# Substitutions at the interface of a minibinder and a HicB antitoxin

The target was a HicB family antitoxin from a type II toxin-antitoxin system of Peptoniphilaceae, possibly a single domain of it: MAISQDVKAYPIYLKKIDGFYAVWNDSIPIATQGKTLEEALYMAKDAIELMAYDAFCNGEKIIDPDENVETEDDYDFKNFVVCDLYRYVRLDNENKVKKNCTIPESLAKAAENRGINFSKVLTYALEKEMEMV

The starting design was a minibinder of 63 residues: MKKKWIKKLAKYAEISMEKVARLGERPEDGDSKRLLKRAKRHYERAKEFLASIKKEKKKKKKK

Computed backbone of the complex, before any changes:
């Protein structure tokens, strides 16, 4: 089964401090924390996914993960978090808008006869053009 | 803990806080509450992180 190109594993670095875990990545600059290891991992994942959304809104992409990258700073653990780079885009897309468009009449009629959902097709084509899939 | 490491992580957290602030300046979205709530949670965690690091720094200073 192929993994979607919008789901990637990013390296993160953790340091255990009295009472919490600090977690960061230098390449996608995020820093956050959790009181437990699992919370810190979830917060790092969420932070990277937020950065991906910001990049998308600016017409950009965040960099791909590099499993060989190292931080300059001391750490206790190097872990990876699986990030859905378009999670926040999909959350935003819960708000749908109408867009008027013109397509060839014979194509529109044929598509209607086949029961094709125009909105679904358009959404997927846009996601493809934006390299989200 | 190095001062440079603390300053770096504070900068990273502030980048996230700045992005949350920009999202809040989009009133025509009207229905971005879930997105803003998640970004605000990230902002609050960054603020807690900075406070925790400052406490650790004070514990190592003899005063």
């Amino acid at each position: 089964m192929a993994i979607s190109q919008d789901v990637k594993a990013y390296p993160i670095y953790l340091k255990k401090i009295d009472g919490f875990y600090a977690v960061w990545n230098d390449s996608i600059p995020i820093a956050t924390q959790g009181k437990t290891l699992e919370e810190a991992l979830y917060m790092a994942k969420d932070a990277i996914e937020l950065m991906a959304y910001d990049a998308f809104c600016n017409g950009e992409k965040i960099i791909d993960p590099d499993e060989n990258v190292e931080t300059e700073d001391d750490y206790d653990f190097k872990n990876f978090v699986v990030c859905d780079l378009y999670r926040y885009v999909r959350l935003d897309n819960e708000n749908k808008v109408k867009k008027n468009c013109t397509i060839p009449e014979s194509l529109a009629k044929a598509a209607e006869n086949r029961g094709i959902n125009f909105s679904k097709v358009l959404t997927y084509a846009l996601e493809k053009e934006m390299e989200m899939v | 803990m190095k001062k440079k490491w603390i300053k770096k992580l504070a900068k990273y957290a502030e980048i996230s806080m700045e992005k949350v602030a920009r999202l809040g300046e989009r009133p025509e979205d009207g229905d971005s509450k879930r997105l803003l709530k998640r970004a605000k949670r990230h902002y609050e965690r960054a603020k807690e992180f900075l406070a925790s690091i400052k406490k650790e720094k004070k514990k190592k200073k003899k005063k």

The binder laid two helices across an extended site. At one end, its Trp5, Leu9 and Phe49 covered target strands bearing Phe20, Ala22, Trp24 and Ala31. The rest lay mainly along target helices presenting Met43, Leu50, Met51, Tyr53 and Tyr88, with acidic residues nearby.

The effect of each substitution was inferred from modelled complexes, so structures and outcomes alike were computed, not measured. Each design was made from, and compared with, the best so far, termed the incumbent.

## S52G

Computed binding went down with S52G. Ser52, in the binder's second helix, had rested against target Phe20, and the variant could not be placed reliably. Glycine has no side chain and tends to loosen helices, either of which may have contributed.

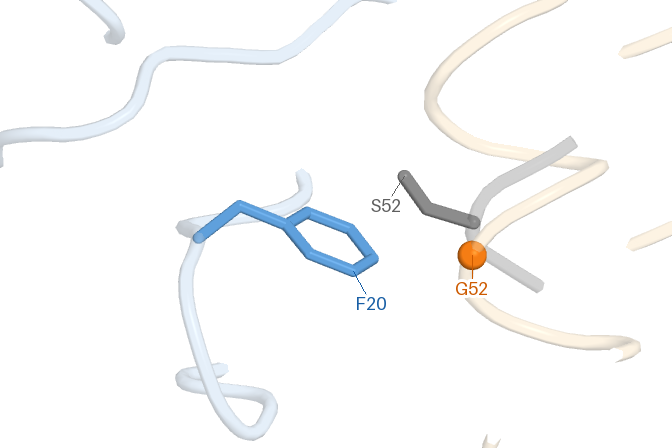
S52G overlaid on the earlier pose beside target Phe20, with the old side chain gray, the new one orange and target residues blue. Each close-up shows one of several predicted models, with close polar atoms joined by dashes; a bond that most other predictions lack is treated as absent in the text.

## L35F

L35F also lowered computed binding. Leu35, in the binder's second helix, had lain against target Tyr53 and Tyr88. The variant's position was uncertain, but a rigid aromatic ring may have been too bulky for this space.

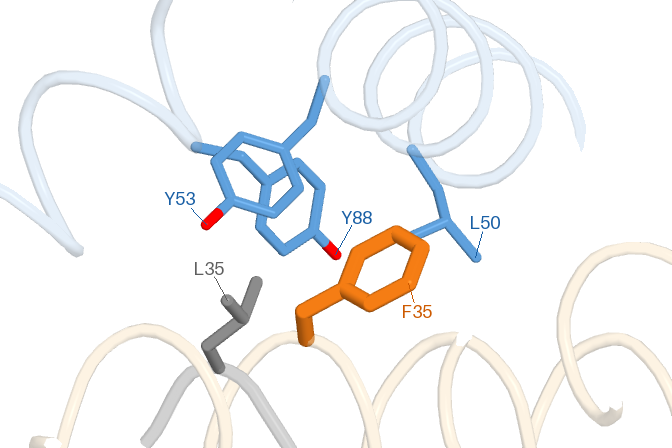
L35F overlaid on the earlier pose, with target Leu50, Tyr53 and Tyr88.

## Y12M

With Y12M, computed binding fell. Tyr12, in the binder's first helix, had hydrogen-bonded to target Asp26 and covered target Pro29, Ile30 and Ala31. No dependable pose emerged, perhaps because methionine supplies neither the hydroxyl nor the flat ring.

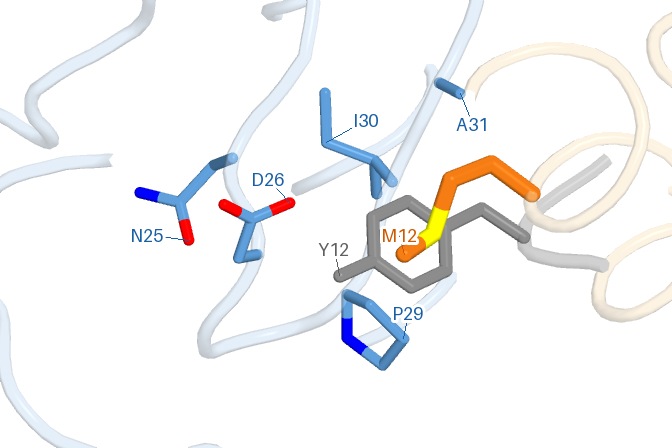
Y12M with target Asn25, Asp26, Pro29, Ile30 and Ala31.

## L35I

L35I raised computed binding, and this design became the incumbent. Whereas leucine had met target Tyr53 and Tyr88, isoleucine met Tyr88, Leu91 and Asp92. Elsewhere, binder Arg26 gained a salt bridge to target Asp92 and binder Phe49 reached target Thr32, although binder Asp31 lost a backbone hydrogen bond to target Asn95. Moving the branch point probably improved the fit without the bulk of phenylalanine.

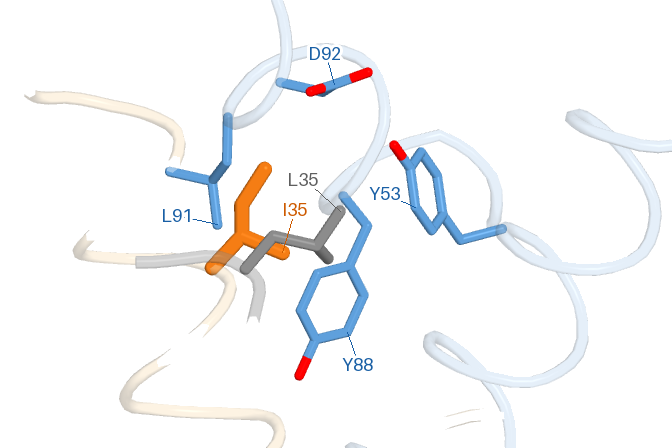
L35I with target Tyr53, Tyr88, Leu91 and Asp92.

## Y12M on the L35I background

Repeating Y12M on the new incumbent sent computed binding sharply down. The tyrosine had still held target Asp26 and the stretch from Pro29 to Ala31, and without it the binder had no well-defined placement. The gain at binder position 35 evidently could not compensate.

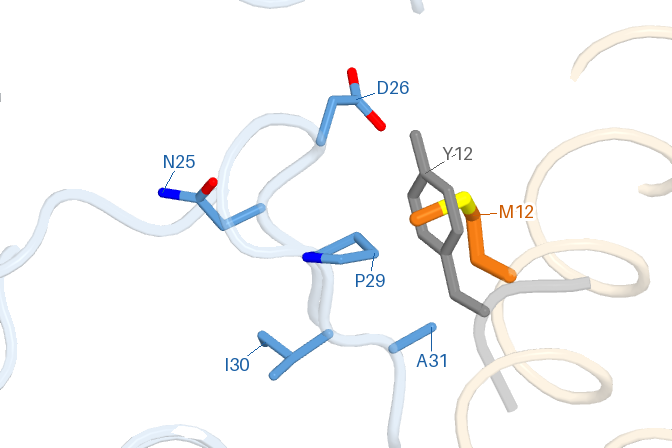
Y12M near target Asn25, Asp26 and Pro29 to Ala31.

## R26L+E48K

A large drop in computed binding followed R26L+E48K. Arg26, in the binder's loop, had paired with target Asp92, while Glu48 in its second helix had hydrogen-bonded to target Gln33. Leucine removed one charge and lysine reversed the other, but the resulting pose was unreliable and the two effects could not be separated.

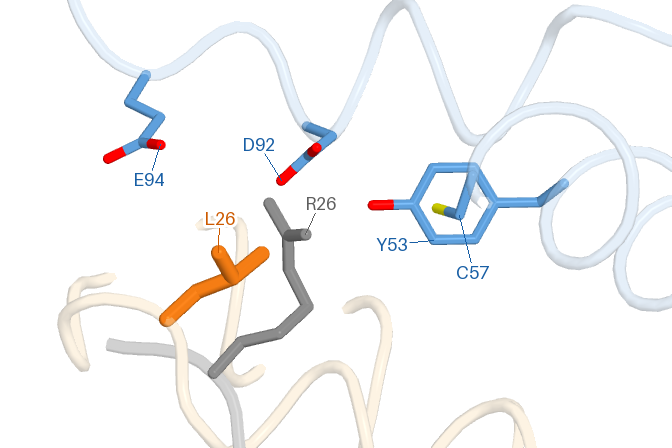
R26L overlaid on the earlier pose, with target Tyr53, Cys57, Asp92 and Glu94.

## R34T

R34T left computed binding about level and was not kept. Arg34, in the binder's second helix, had only grazed target Leu91, and threonine was similarly marginal against Leu91 and Asn95. Binder Arg26 exchanged its salt bridge to target Asp92 for contact with Cys57, suggesting that this bridge was replaceable.

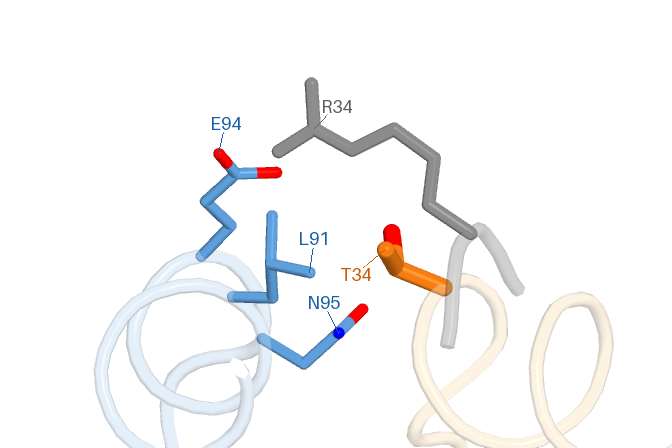
R34T with target Leu91, Glu94 and Asn95.

## K59Q

Computed binding was essentially unchanged by K59Q, so the incumbent stood. Lys59, late in the binder's second helix, had formed a salt bridge with target Asp18, whereas glutamine found no lasting partner. This peripheral charge pair probably contributed little, as is common where water competes for both groups.

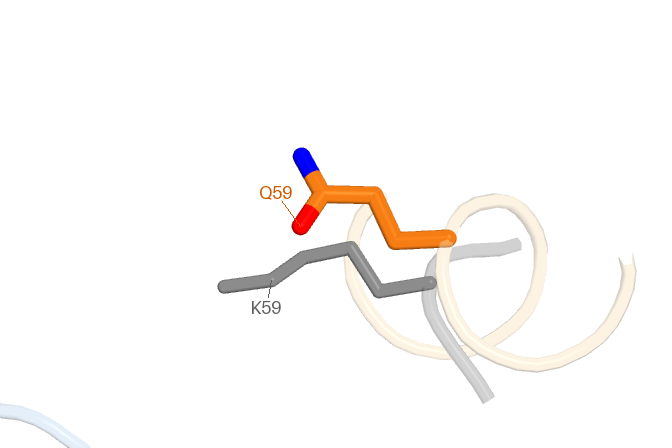
K59Q with the old binder overlaid on the new pose and no target residue near enough to draw.

## V20M

Computed binding went up with V20M, which was carried forward alongside L35I. Val20, in the binder's first helix, had scarcely reached target Leu50, but methionine packed against it, and binder Leu23 gained contact with target Asp54. The longer, flexible side chain plausibly closed a hydrophobic gap.

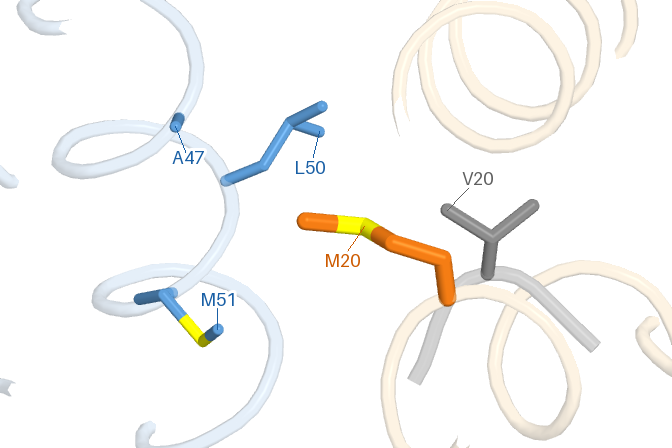
V20M with target Ala47, Leu50 and Met51.

## K19T

K19T cut computed binding steeply. Lys19, in the binder's first helix, had lain along target Met51 and Asp54, and the variant could not be positioned with confidence. Threonine is uncharged, short and less suited to a helix, so it probably could not replace a long aliphatic stem carrying a positive charge near the aspartate.

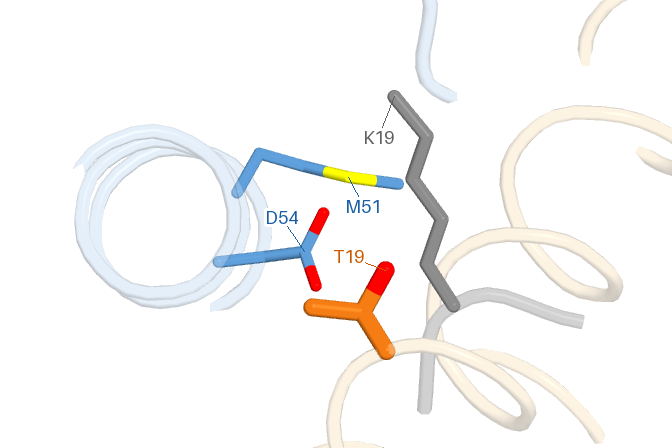
K19T overlaid on the earlier pose, with target Met51 and Asp54.

## R41F

R41F increased computed binding and joined the incumbent. Arg41, in the binder's second helix, had merely brushed target Tyr42 and Met43, whereas phenylalanine settled against Met43. Aromatic rings associate favourably with methionine, a likely reason for the gain.

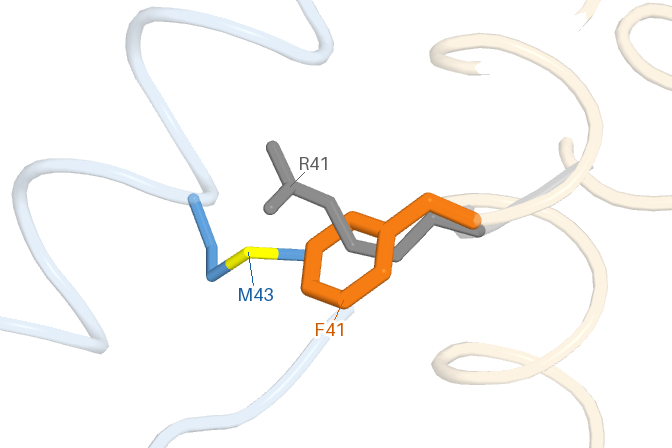
R41F beside target Met43, with the old binder overlaid on the new pose.

## Y12M on the V20M+L35I+R41F background

In this setting, Y12M brought computed binding down. Methionine touched target Asp26 and Ser27, giving up the tyrosine's hydrogen bond and its packing against Trp24 and Pro29 to Ala31. Binder Trp5 also lost target Ile17 and Ala22, and binder Leu9 lost target Ala31. Although some new contacts formed, these losses suggested that the ring helped seat the first helix.

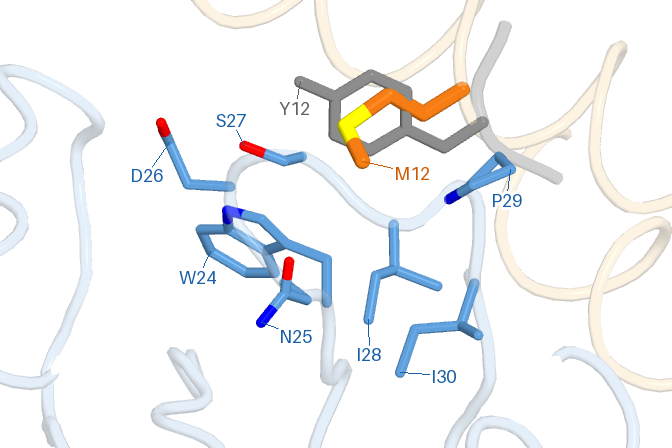
Y12M with the target segment from Trp24 to Ile30.

## S16F

Computed binding declined with S16F. Ser16, in the binder's first helix, had made only glancing contact with target Pro29 to Ala31, while phenylalanine engaged Ile30, Ala47 and Met51. However, binder Trp5, Leu9 and Tyr12 lost target Ala22, Ala31 and Ile30, respectively. The large ring appeared to win its contacts by displacing its neighbours.

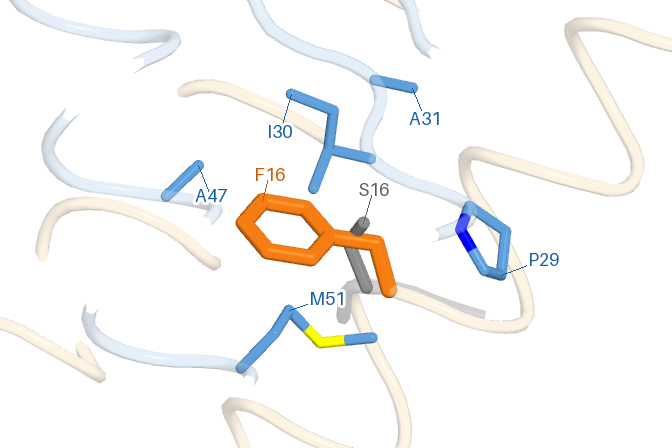
S16F with target Pro29, Ile30, Ala31, Ala47 and Met51.

## R38P+S52N

R38P+S52N moved computed binding up, and both second-helix substitutions entered the incumbent. Binder Pro38 kept contact with target Tyr88 but gave up the arginine's hydrogen bond to Tyr42 and salt bridge to Asp46. Binder Asn52 stayed against target Phe20, as serine had, and its amide added a hydrogen bond to Gln33.

Elsewhere, binder Arg34 gained a salt bridge to target Glu94, while binder Met20 parted from target Leu50. The new polar contacts may have helped, but neither substitution was tested alone, and the contacts did not explain why proline was tolerated within a helix.

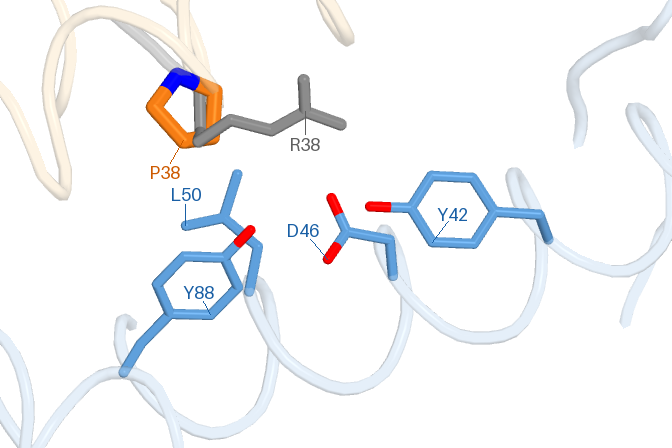
R38P with target Tyr42, Asp46, Leu50 and Tyr88.

## Y12M after R38P+S52N

Y12M again reduced computed binding. The tyrosine's hydrogen bond and broad packing gave way to contact with target Ser27 alone, while binder Trp5 and Leu9 lost target Ile17 and Ala31, respectively. The recurring pattern pointed to a preference for tyrosine over methionine in every background tried.

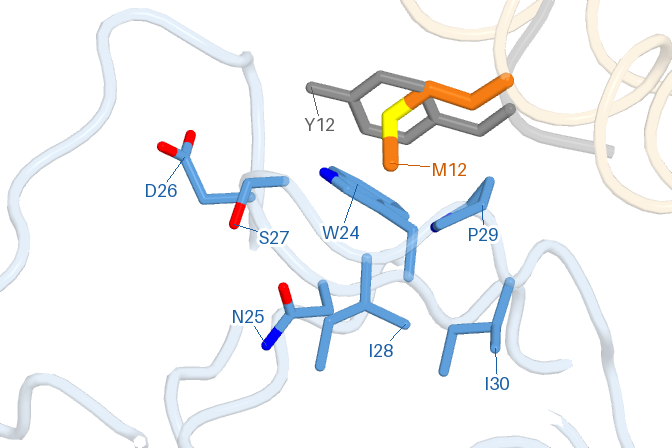
Y12M beside target residues Trp24 to Ile30, including Ser27.

## R22A

Computed binding dropped markedly with R22A. Arg22, in the binder's first helix, had formed a salt bridge with target Asp54, and alanine made no persistent contact. Binder Lys19 took up a bridge to that aspartate, yet binder Leu23 lost target Leu50 and binder Asp31 lost target Asn95. The arginine may therefore have positioned the binder as well as matching a charge.

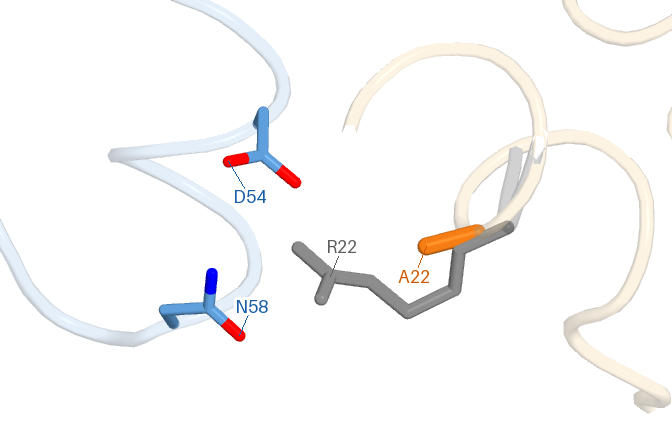
R22A with target Asp54 and Asn58.

## I35K

I35K drove computed binding far down. Binder Ile35 had nestled against target Tyr53, Tyr88 and Asp92, whereas lysine held no stable contact despite the nearby acid. Taken with the leucine and phenylalanine results, this implied a site suited to a compact, branched hydrophobic side chain.

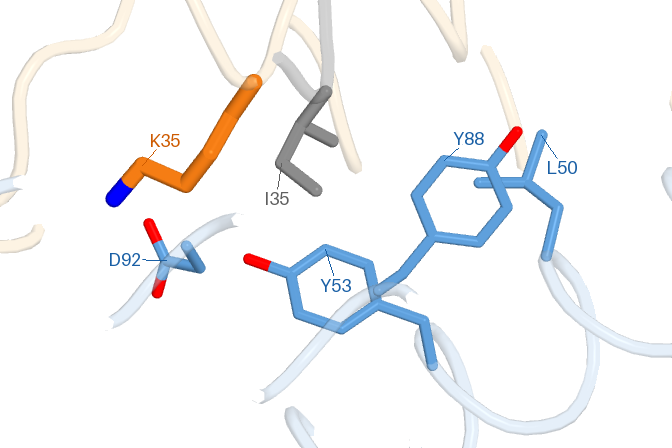
I35K with target Leu50, Tyr53, Tyr88 and Asp92.

## V20M+L35I+R38P+R41F+S52N

The best design carried these five substitutions, and its computed binding stood far above that of the start, with a confidently predicted interface. Its sequence was: MKKKWIKKLAKYAEISMEKMARLGERPEDGDSKRILKPAKFHYERAKEFLANIKKEKKKKKKK

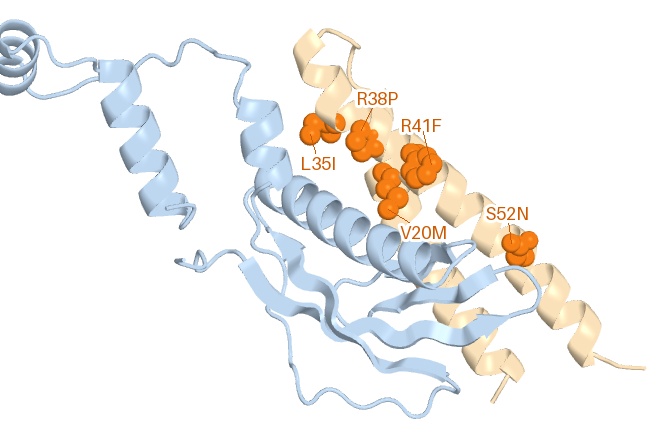
The whole final complex, with the target pale blue, the binder pale orange and side chains that differ from the start as orange spheres.

## What the predictions favoured

On the binder's first helix, the predictions favoured tyrosine at position 12, hydrogen-bonded to target Asp26 and spread over the adjoining loop. They also preferred a small residue at 16, methionine over valine at 20 near target Leu50 and Met51, and long, positively charged side chains at 19 and 22 beside target Asp54. Binder Trp5 and Leu9, with Phe49 from the second helix, covered the target's strands, while binder His42 and Arg45 engaged target Asp46 and Glu39, though none of these five was varied.

On the second helix, the preferred residues were isoleucine at 35, against target Tyr53 and Tyr88, and phenylalanine at 41, against target Met43. Binder Pro38 and Asn52 were supported only as a pair, and positions 34 and 59 tolerated neutral polar replacements.

The predictions argued against methionine at binder position 12, a bulky ring at 16 or 35, lysine at 35, short neutral residues at 19 or 22, glycine at 52, and the combination R26L+E48K. Overall, they favoured hydrophobic side chains sized to the target's helical surface, with the tyrosine anchor and the positive charges facing target Asp54 left intact.